# A minibinder against a putative bacterial 3-methyladenine DNA glycosylase

Target, the putative glycosylase: MAPRLKPGFFKRDVLEVAPELLGKTLVRRFSDGRIERFTITETEAYRGTEDMACHASKGRTPRTEVMFREGGLIYVYLIYGMYWMLNIVTGFEYHPSAVLIRGIGNITGPGKVGRTLELDKSFYGEELYTSERLWVEDESNGNVMHTTHPRVGIEYAGDPWINKPWRFKIINPGL

Starting binder, 65 residues: MSSEELLKLHKQLQEVKDADQLYQKLKAFKNSGNEIERKYFKIVVKFIKEHDYDLPPKIEDLINQ

Predicted complex (target, then binder):
């Protein structure tokens, strides 16, 4: 069993954390005791109040409050009334940023990620380092290469945010 | 400006509570006389397809027409 990523890993610039999460193991312990492990394969970075695609650009609200806390917290939100989106808060207190987990194992799509992990509102604000049900392990299986891409579906953010290459996709998930 | 109008529509869509409300909103945008609402529908379709969501059949049919 690999050790958990320490809180300090997440207390960095989201543009460092998001690609470095690729190839790490996301671990889910379900209420029936079943444990599933998934390689993180695609991430997306949302960086600060200046990022018009980031929820924090609207300031500190009940929904975004967790983003203003220290990195390493789970931020889930419900989209379309149907899908829980998994984000990990990064950075330091009052410097809101987060990584959206878009792919795990052979599962692509952030809505499918949330459903596969059986997420709900109760995960909001939970700390990855101490969680009994969702954490990230420090995977040691070698080099992880990735490609960068614009983020998906953020045209409302306008220039220059729509073209920032802040989506990261693993090239070599088996190694 | 166009981004500002799209942001207002994005906020409206974020307030839907279930699949039926989502369907009605998307249908209204698709069939709208307002060009900005039709543009927003196309943006949402691209977003949904690139996020690979599991959708109720009626919504899946709507976005794949």
């Amino acid at each position: 069993m690999a050790p958990r990523l320490k809180p300090g890993f997440f207390k960095r610039d989201v543009l460092e954390v998001a690609p470095e999460l690729l190839g790490k193991t996301l671990v889910r312990r379900f209420s029936d005791g079943r444990i599933e492990r998934f390689t993180i394969t695609e991430t997306e970075a949302y960086r600060g109040t200046e990022d018009m695609a980031c929820h924090a650009s609207k300031g500190r609200t009940p929904r975004t409050e967790v983003m203003f806390r220290e990195g390493g917290l789970i931020y889930v939100y419900l989209i379309y009334g149907m899908y829980w989106m998994l984000n990990i808060v990064t950075g330091f207190e009052y410097h809101p940023s987060a990584v959206l987990i878009r792919g795990i194992g052979n599962i692509t799509g952030p809505g499918k990620v949330g459903r596969t992990l059986e997420l709900d509102k109760s995960f909001y604000g939970e700390e990855l380092y101490t969680s009994e049900r969702l954490w990230v392990e420090d995977e040691s299986n070698g080099n992880v290469m990735h490609t960068t891409h614009p983020r998906v579906g953020i045209e409302y953010a306008g220039d220059p945010w729509i073209n920032k290459p802040w989506r990261f996709k693993i090239i070599n998930p088996g190694l | 400006m166009s981004s500002e109008e799209l942001l207002k529509l994005h906020k409206q869509l974020q307030e839907v509570k279930d699949a039926d409300q989502l369907y009605q909103k998307l249908k209204a945008f698709k069939n709208s006389g307002n060009e900005i609402e039709r543009k927003y529908f196309k943006i949402v379709v691209k977003f949904i397809k690139e996020h690979d969501y599991d959708l109720p059949p009626k919504i899946e049919d709507l976005i794949n027409q």

The site centred on a target loop carrying Tyr80, flanked by Ile79, Met82 and Tyr83. The binder's first helix lay against target Lys58 and Tyr156, while its third helix and the following loop reached a basic patch formed by target Arg102, Lys112 and Arg115.

All structures and binding outcomes here come from computed models, not measurements. Each mutant was compared with the parent sequence, meaning the best design up to that point.

## The basic patch and the Tyr80 loop

Following L7I/H51E/Y53P, the complex was predicted to be more stable, and this became the parent sequence. Binder His51 had hydrogen-bonded to target Arg102. In a shifted pose, Glu51 bonded instead to the backbone of target Gly111 and Lys112, near the start of a helix, where a carboxylate is generally welcome. Binder Pro53 gave up the tyrosine's packing on target Tyr83, and Ile7 kept target Tyr156 but left Lys58. No single edit can take the credit.

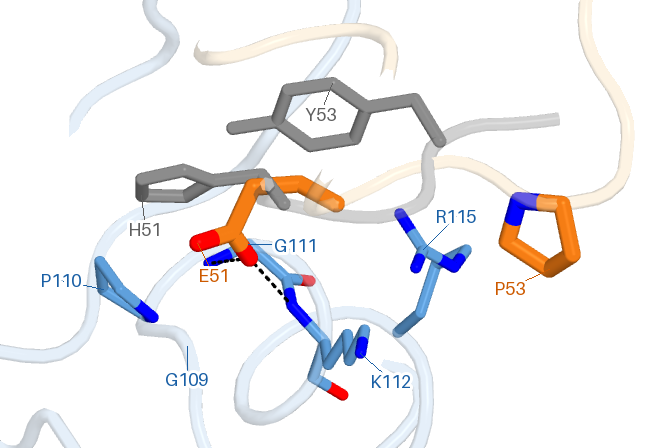
H51E/Y53P near target Gly111, Lys112 and Arg115, with the old binder laid onto the new pose, old side chains gray, new ones orange and target residues blue. Each close-up shows one of several predicted models, with close polar atoms joined by dashes; the text follows the consensus of the predictions, so the two can differ.

With K17L/Y40M, the parent sequence was matched in predicted binding, and it stayed. Binder residue 17 only grazed target Leu78 and Gly81 with either side chain, and Met40 lost a marginal contact with target Tyr80, so little was apparently at stake.

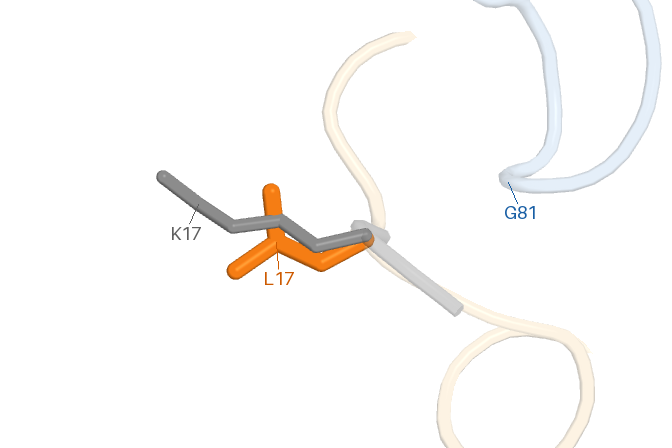
K17L beside target Gly81.

The E51N/D52P mutant seemed, in the models, to bind less strongly than the parent sequence. Binder Asn51 kept the bonds to the target backbone, but Pro52 lost the aspartate's hydrogen bond to target Tyr83. Removing two negative charges beside a basic patch may also have hurt.

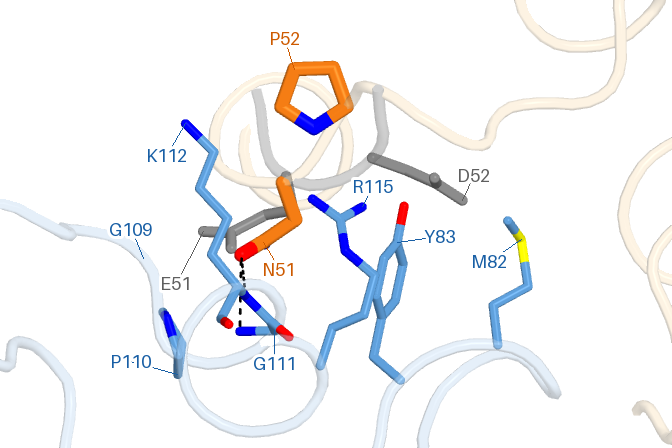
E51N/D52P with target Tyr83, Gly111 and Lys112.

After L22V/F47V/E50Y, the modelled complex was about equally stable, and the edits were not kept. Binder Val47 lost the phenylalanine's packing against target Ile79, Tyr80 and Tyr83, and Val22 lost target Met82. The pose shifted, however, and binder Tyr50 met target Val152 while binder Ile48 settled on Tyr80, perhaps compensating.

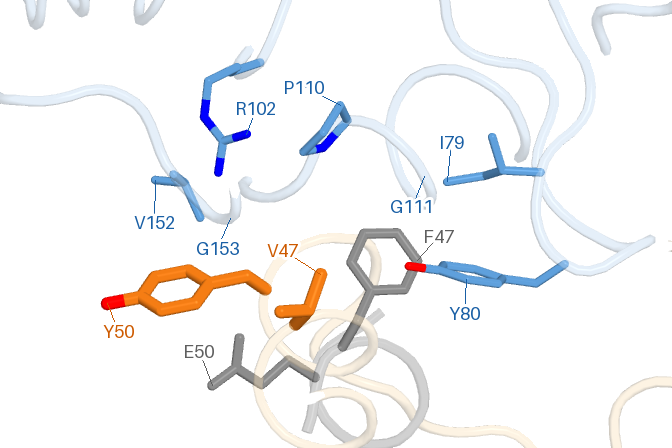
F47V/E50Y with target Ile79, Tyr80 and Val152.

## Helix 3 against the target's tyrosines

With A19E/V44H/F47L, the parent sequence remained by far the better predicted binder. Binder Val44 and Phe47 had both rested on target Tyr80, and Ala19 had brushed target Met82. The mutant could not be placed reliably, so a penalty for polar groups on this nonpolar surface is only an inference.

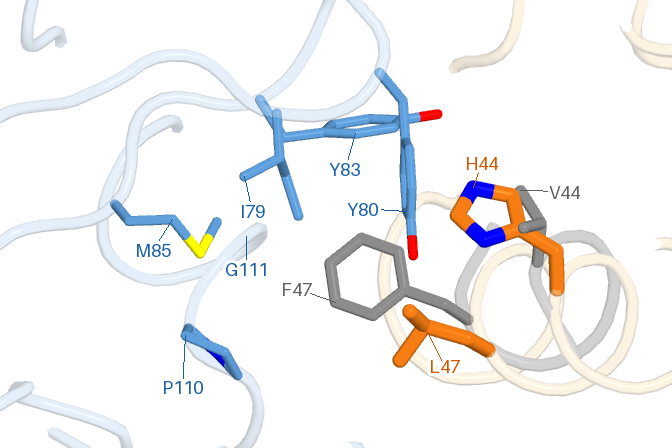
F47L/V44H laid onto the earlier pose, with target Ile79, Tyr80 and Tyr83.

The V44R/E51P mutant was predicted to bind far less strongly, and had no dependable pose. It put a charge where the binder's valine had touched target Tyr80, and removed the carboxylate that held the backbone of target Gly111 and Lys112. Proline may also have distorted the end of helix 3.

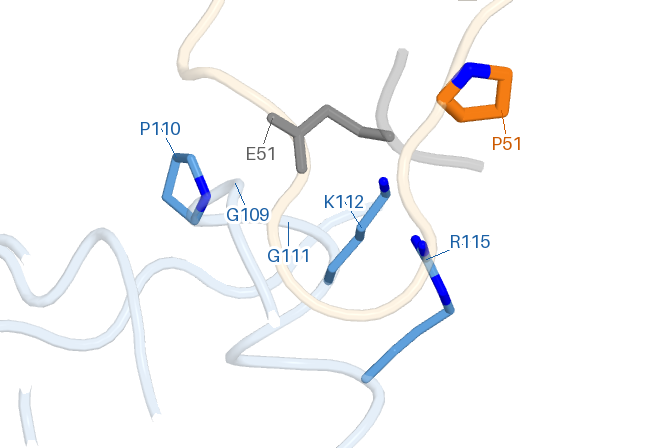
E51P laid onto the earlier pose, with target Gly111, Lys112 and Arg115.

Following K17Y/V44I/F47Y, the computed complex was far less stable and its geometry uncertain. Binder positions 44 and 47, both previously against target Tyr80, gained only a methyl and a hydroxyl. Crowding is conceivable, but the contacts do not explain so large a loss.

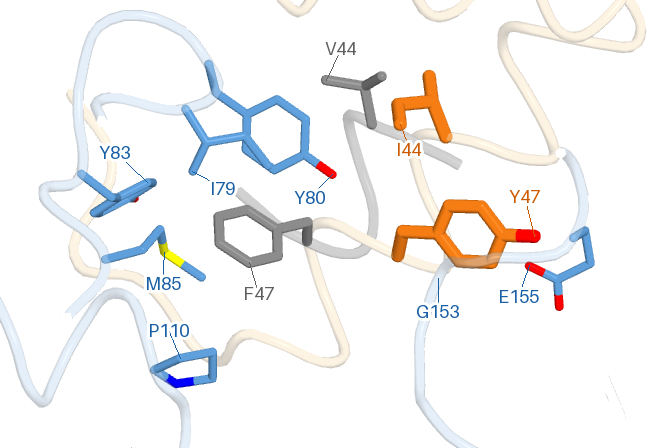
F47Y/V44I with target Ile79, Tyr80 and Tyr83.

F47Q/I59R left the parent sequence far ahead in predicted binding, and gave no trustworthy pose. Binder Ile59 had scarcely reached target Met82, whereas Phe47 had lain against target Ile79, Tyr80 and Tyr83. Trading that ring for a polar amide is the likelier cause, though it was not tested alone.

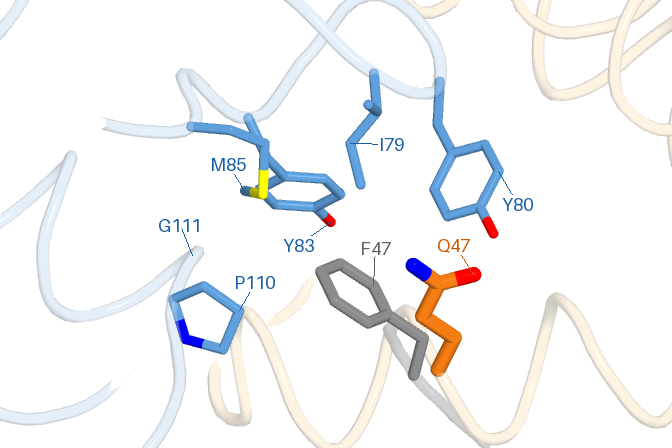
F47Q laid onto the earlier pose, with target Ile79, Tyr80 and Tyr83.

## The rim around Tyr80 and Met82

The V16N/P53A mutant appeared to bind less strongly in the predictions, with no clear placement. Binder Val16 had covered part of target Tyr80, a job less suited to asparagine. Pro53 had hardly touched target Arg115, but may have stiffened the binder's loop.

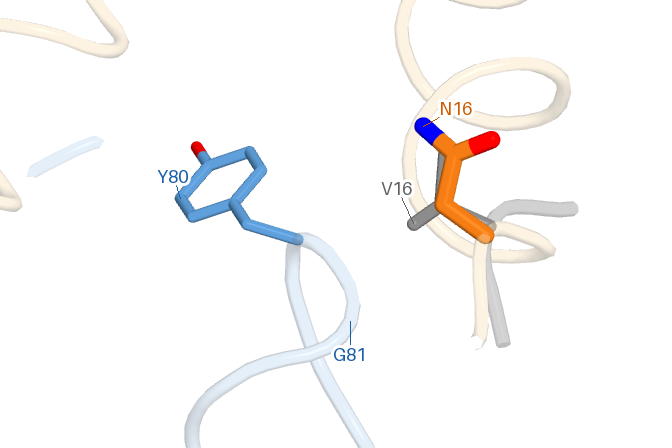
V16N beside target Tyr80 and Gly81.

After Q14M/A19G/I48K, the predicted complex was far less stable, and its contacts could not be read. Binder Gln14 had leaned on target Arg63, while Ala19 and Ile48 had skimmed target Met82 and Tyr83, respectively. Glycine may have loosened helix 2, or lysine may have sat poorly by the aromatic surface.

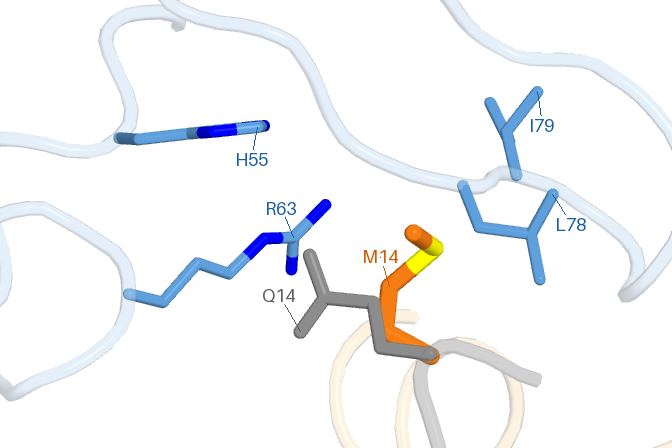
Q14M with target His55, Arg63 and Ile79.

Against L6V/L22D/P56D, the parent sequence was computed to be much the better binder. Binder Leu6 had contacted target Tyr156, Leu22 target Tyr80 and Met82, and Pro56 that same methionine. No reliable pose emerged, plausibly because two aspartates are costly to bury against hydrophobic side chains.

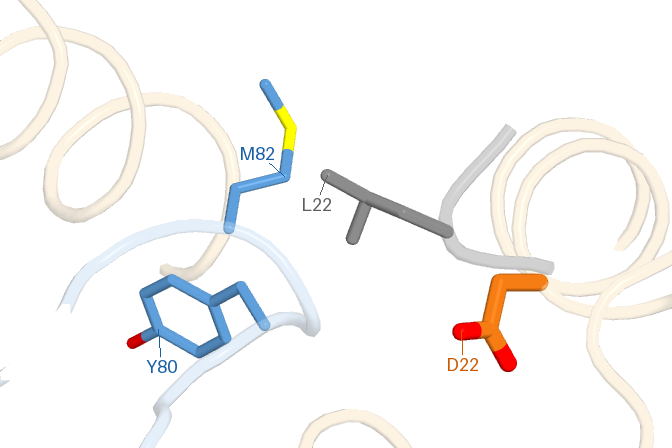
L22D laid onto the earlier pose, with target Tyr80 and Met82.

## Helix 1 and the far end of helix 3

The K11E/Q14M mutant was predicted to bind more strongly, and became the parent sequence. Binder Lys11 had faced the like charge of target Lys58, with which Glu11 now formed a salt bridge. Binder Met14 kept the contact with target Arg63 and extended to Tyr77 and Ile79. Either edit could have helped, and the presence of Q14M here suggests that its earlier partners, A19G/I48K, caused that loss.

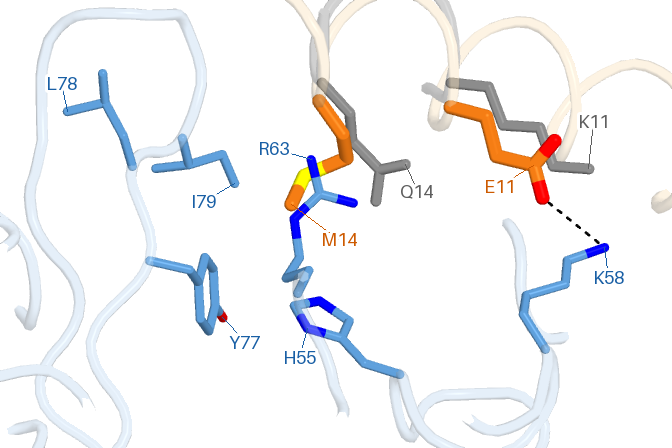
K11E/Q14M with target Lys58, Arg63, Tyr77 and Ile79.

Following M14Y/I48V/D52F, the modelled complex was about as stable, so the parent sequence stood. Binder Tyr14 hydrogen-bonded to target His55, Val48 met target Tyr80, and Phe52 spread over target Tyr80, Tyr83 and Met85. Lost salt bridges, from binder Asp52 to target Arg115 and from binder Glu15 to target Arg63, may have offset these gains.

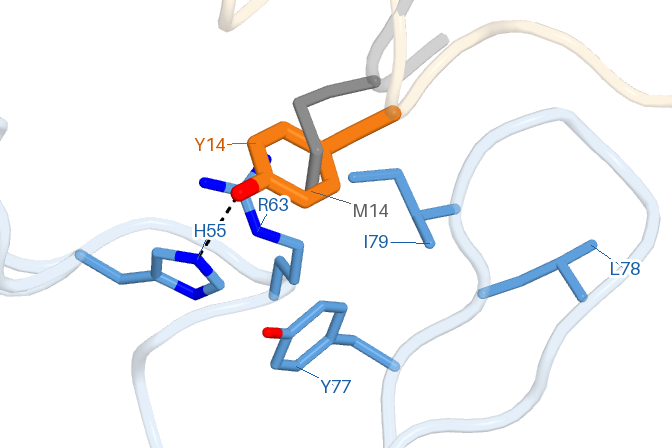
M14Y with target His55, Arg63, Tyr77 and Ile79.

With L6N/F47M, the parent sequence remained the better predicted binder. Binder Asn6 still touched target Tyr156, but Met47 reached target Gly153 in place of Ile79, Tyr80 and Tyr83. Unlike in the Val47 mutant, no fresh packing appeared elsewhere, which may explain the difference.

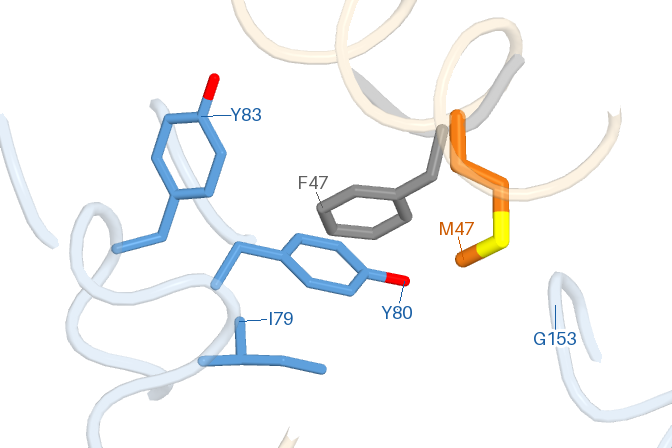
F47M with target Ile79, Tyr80, Tyr83 and Gly153.

The E11K/M14Q/D52K mutant was expected to bind far less strongly, and found no convincing pose. Two edits simply restored the previous parent sequence, which had docked, so the further damage points to D52K. Binder Asp52 had paired with target Arg115, which would probably repel a lysine.

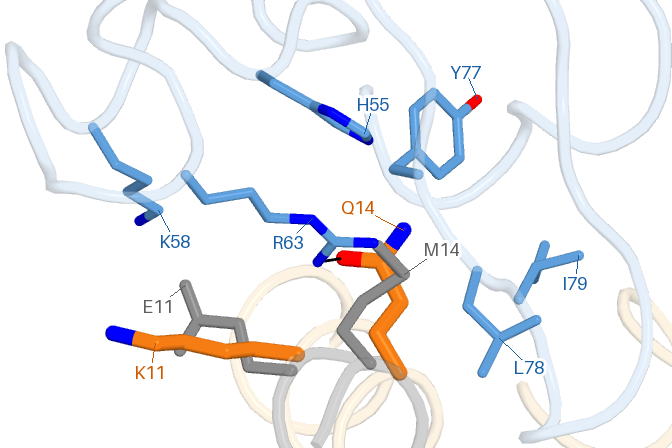
E11K/M14Q with target Lys58, Arg63, Tyr77 and Ile79.

After I43M/I48M/D52L, the predicted complex was far more stable, and all three edits were carried forward. Binder Leu52 exchanged the aspartate's polar bonds for packing on target Ile79, Tyr80 and Tyr83. Binder Met48 rested on Tyr80, which isoleucine had only grazed, and Met43 stayed against target Glu155. Binder Glu51 also gained a salt bridge to target Arg102. Fuller burial of the tyrosines is a reasonable explanation, although Val48 and Phe52 had brought no net gain in their mutant, so shape may matter too.

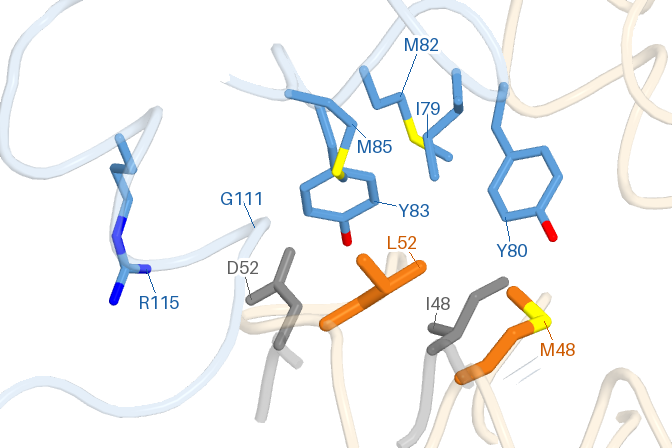
I48M/D52L with target Ile79, Tyr80, Tyr83 and Arg115.

With S2E/E11Y, the parent sequence was outperformed in predicted binding and replaced. Binder residue 2 made no lasting target contact before or after. Binder Tyr11 gave up the salt bridge but lay against both target His55 and Lys58, while binder Met14 gained a backbone hydrogen bond to target Tyr80 and binder Glu15 paired again with target Arg63. The tyrosine seems the likelier contributor, though Glu2 might have acted at long range.

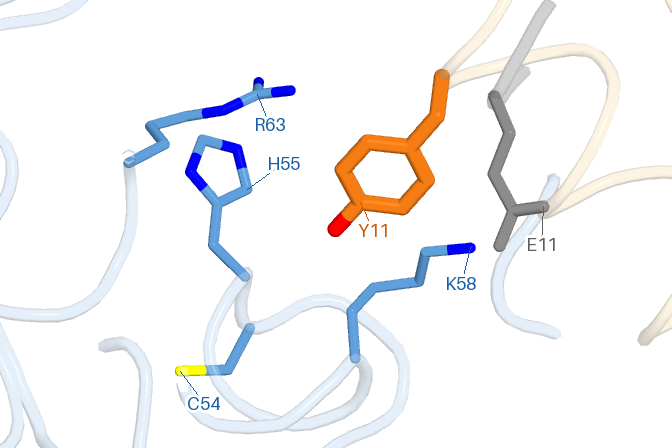
E11Y with target His55, Lys58 and Arg63.

## The whole interface

That mutant was the best design overall, with a confidently modelled interface and far better predicted binding than the start. It carried S2E/L7I/K11Y/Q14M/I43M/I48M/H51E/D52L/Y53P.

Final sequence: MESEELIKLHYQLMEVKDADQLYQKLKAFKNSGNEIERKYFKMVVKFMKEELPDLPPKIEDLINQ

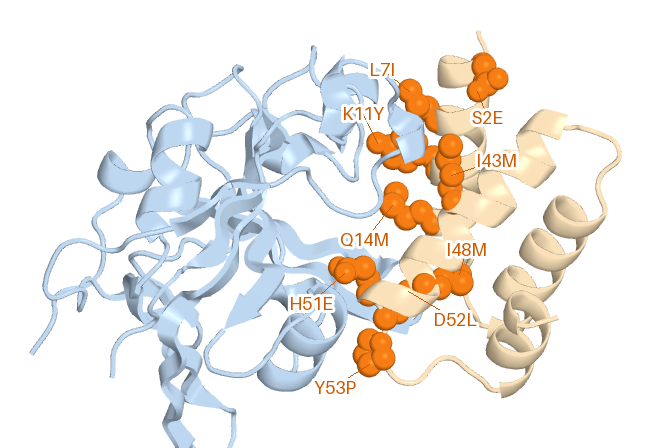
The final complex, with the target pale blue, the binder pale orange and side chains that differ from the start as orange spheres.

The predictions favor a hydrophobic collar around target Ile79, Tyr80 and Tyr83, supplied by binder Phe47, Met48 and Leu52 with support from Met14, Val16 and Leu22. Along helix 1, they favor nonpolar residues at 6 and 7 against target Tyr156, and tyrosine or glutamate over lysine at 11, beside target Lys58. Acids suit the basic patch, where binder Glu51 paired with target Arg102 and binder Asp54 with target Arg115.

The models disfavor polar or charged side chains at binder positions 16, 22, 44, 47 and 48, loss of the acid at 51, and lysine at 52. No mutant that replaced binder Phe47 came out ahead. Since the edits came in groups, most of these preferences are inferred from combinations.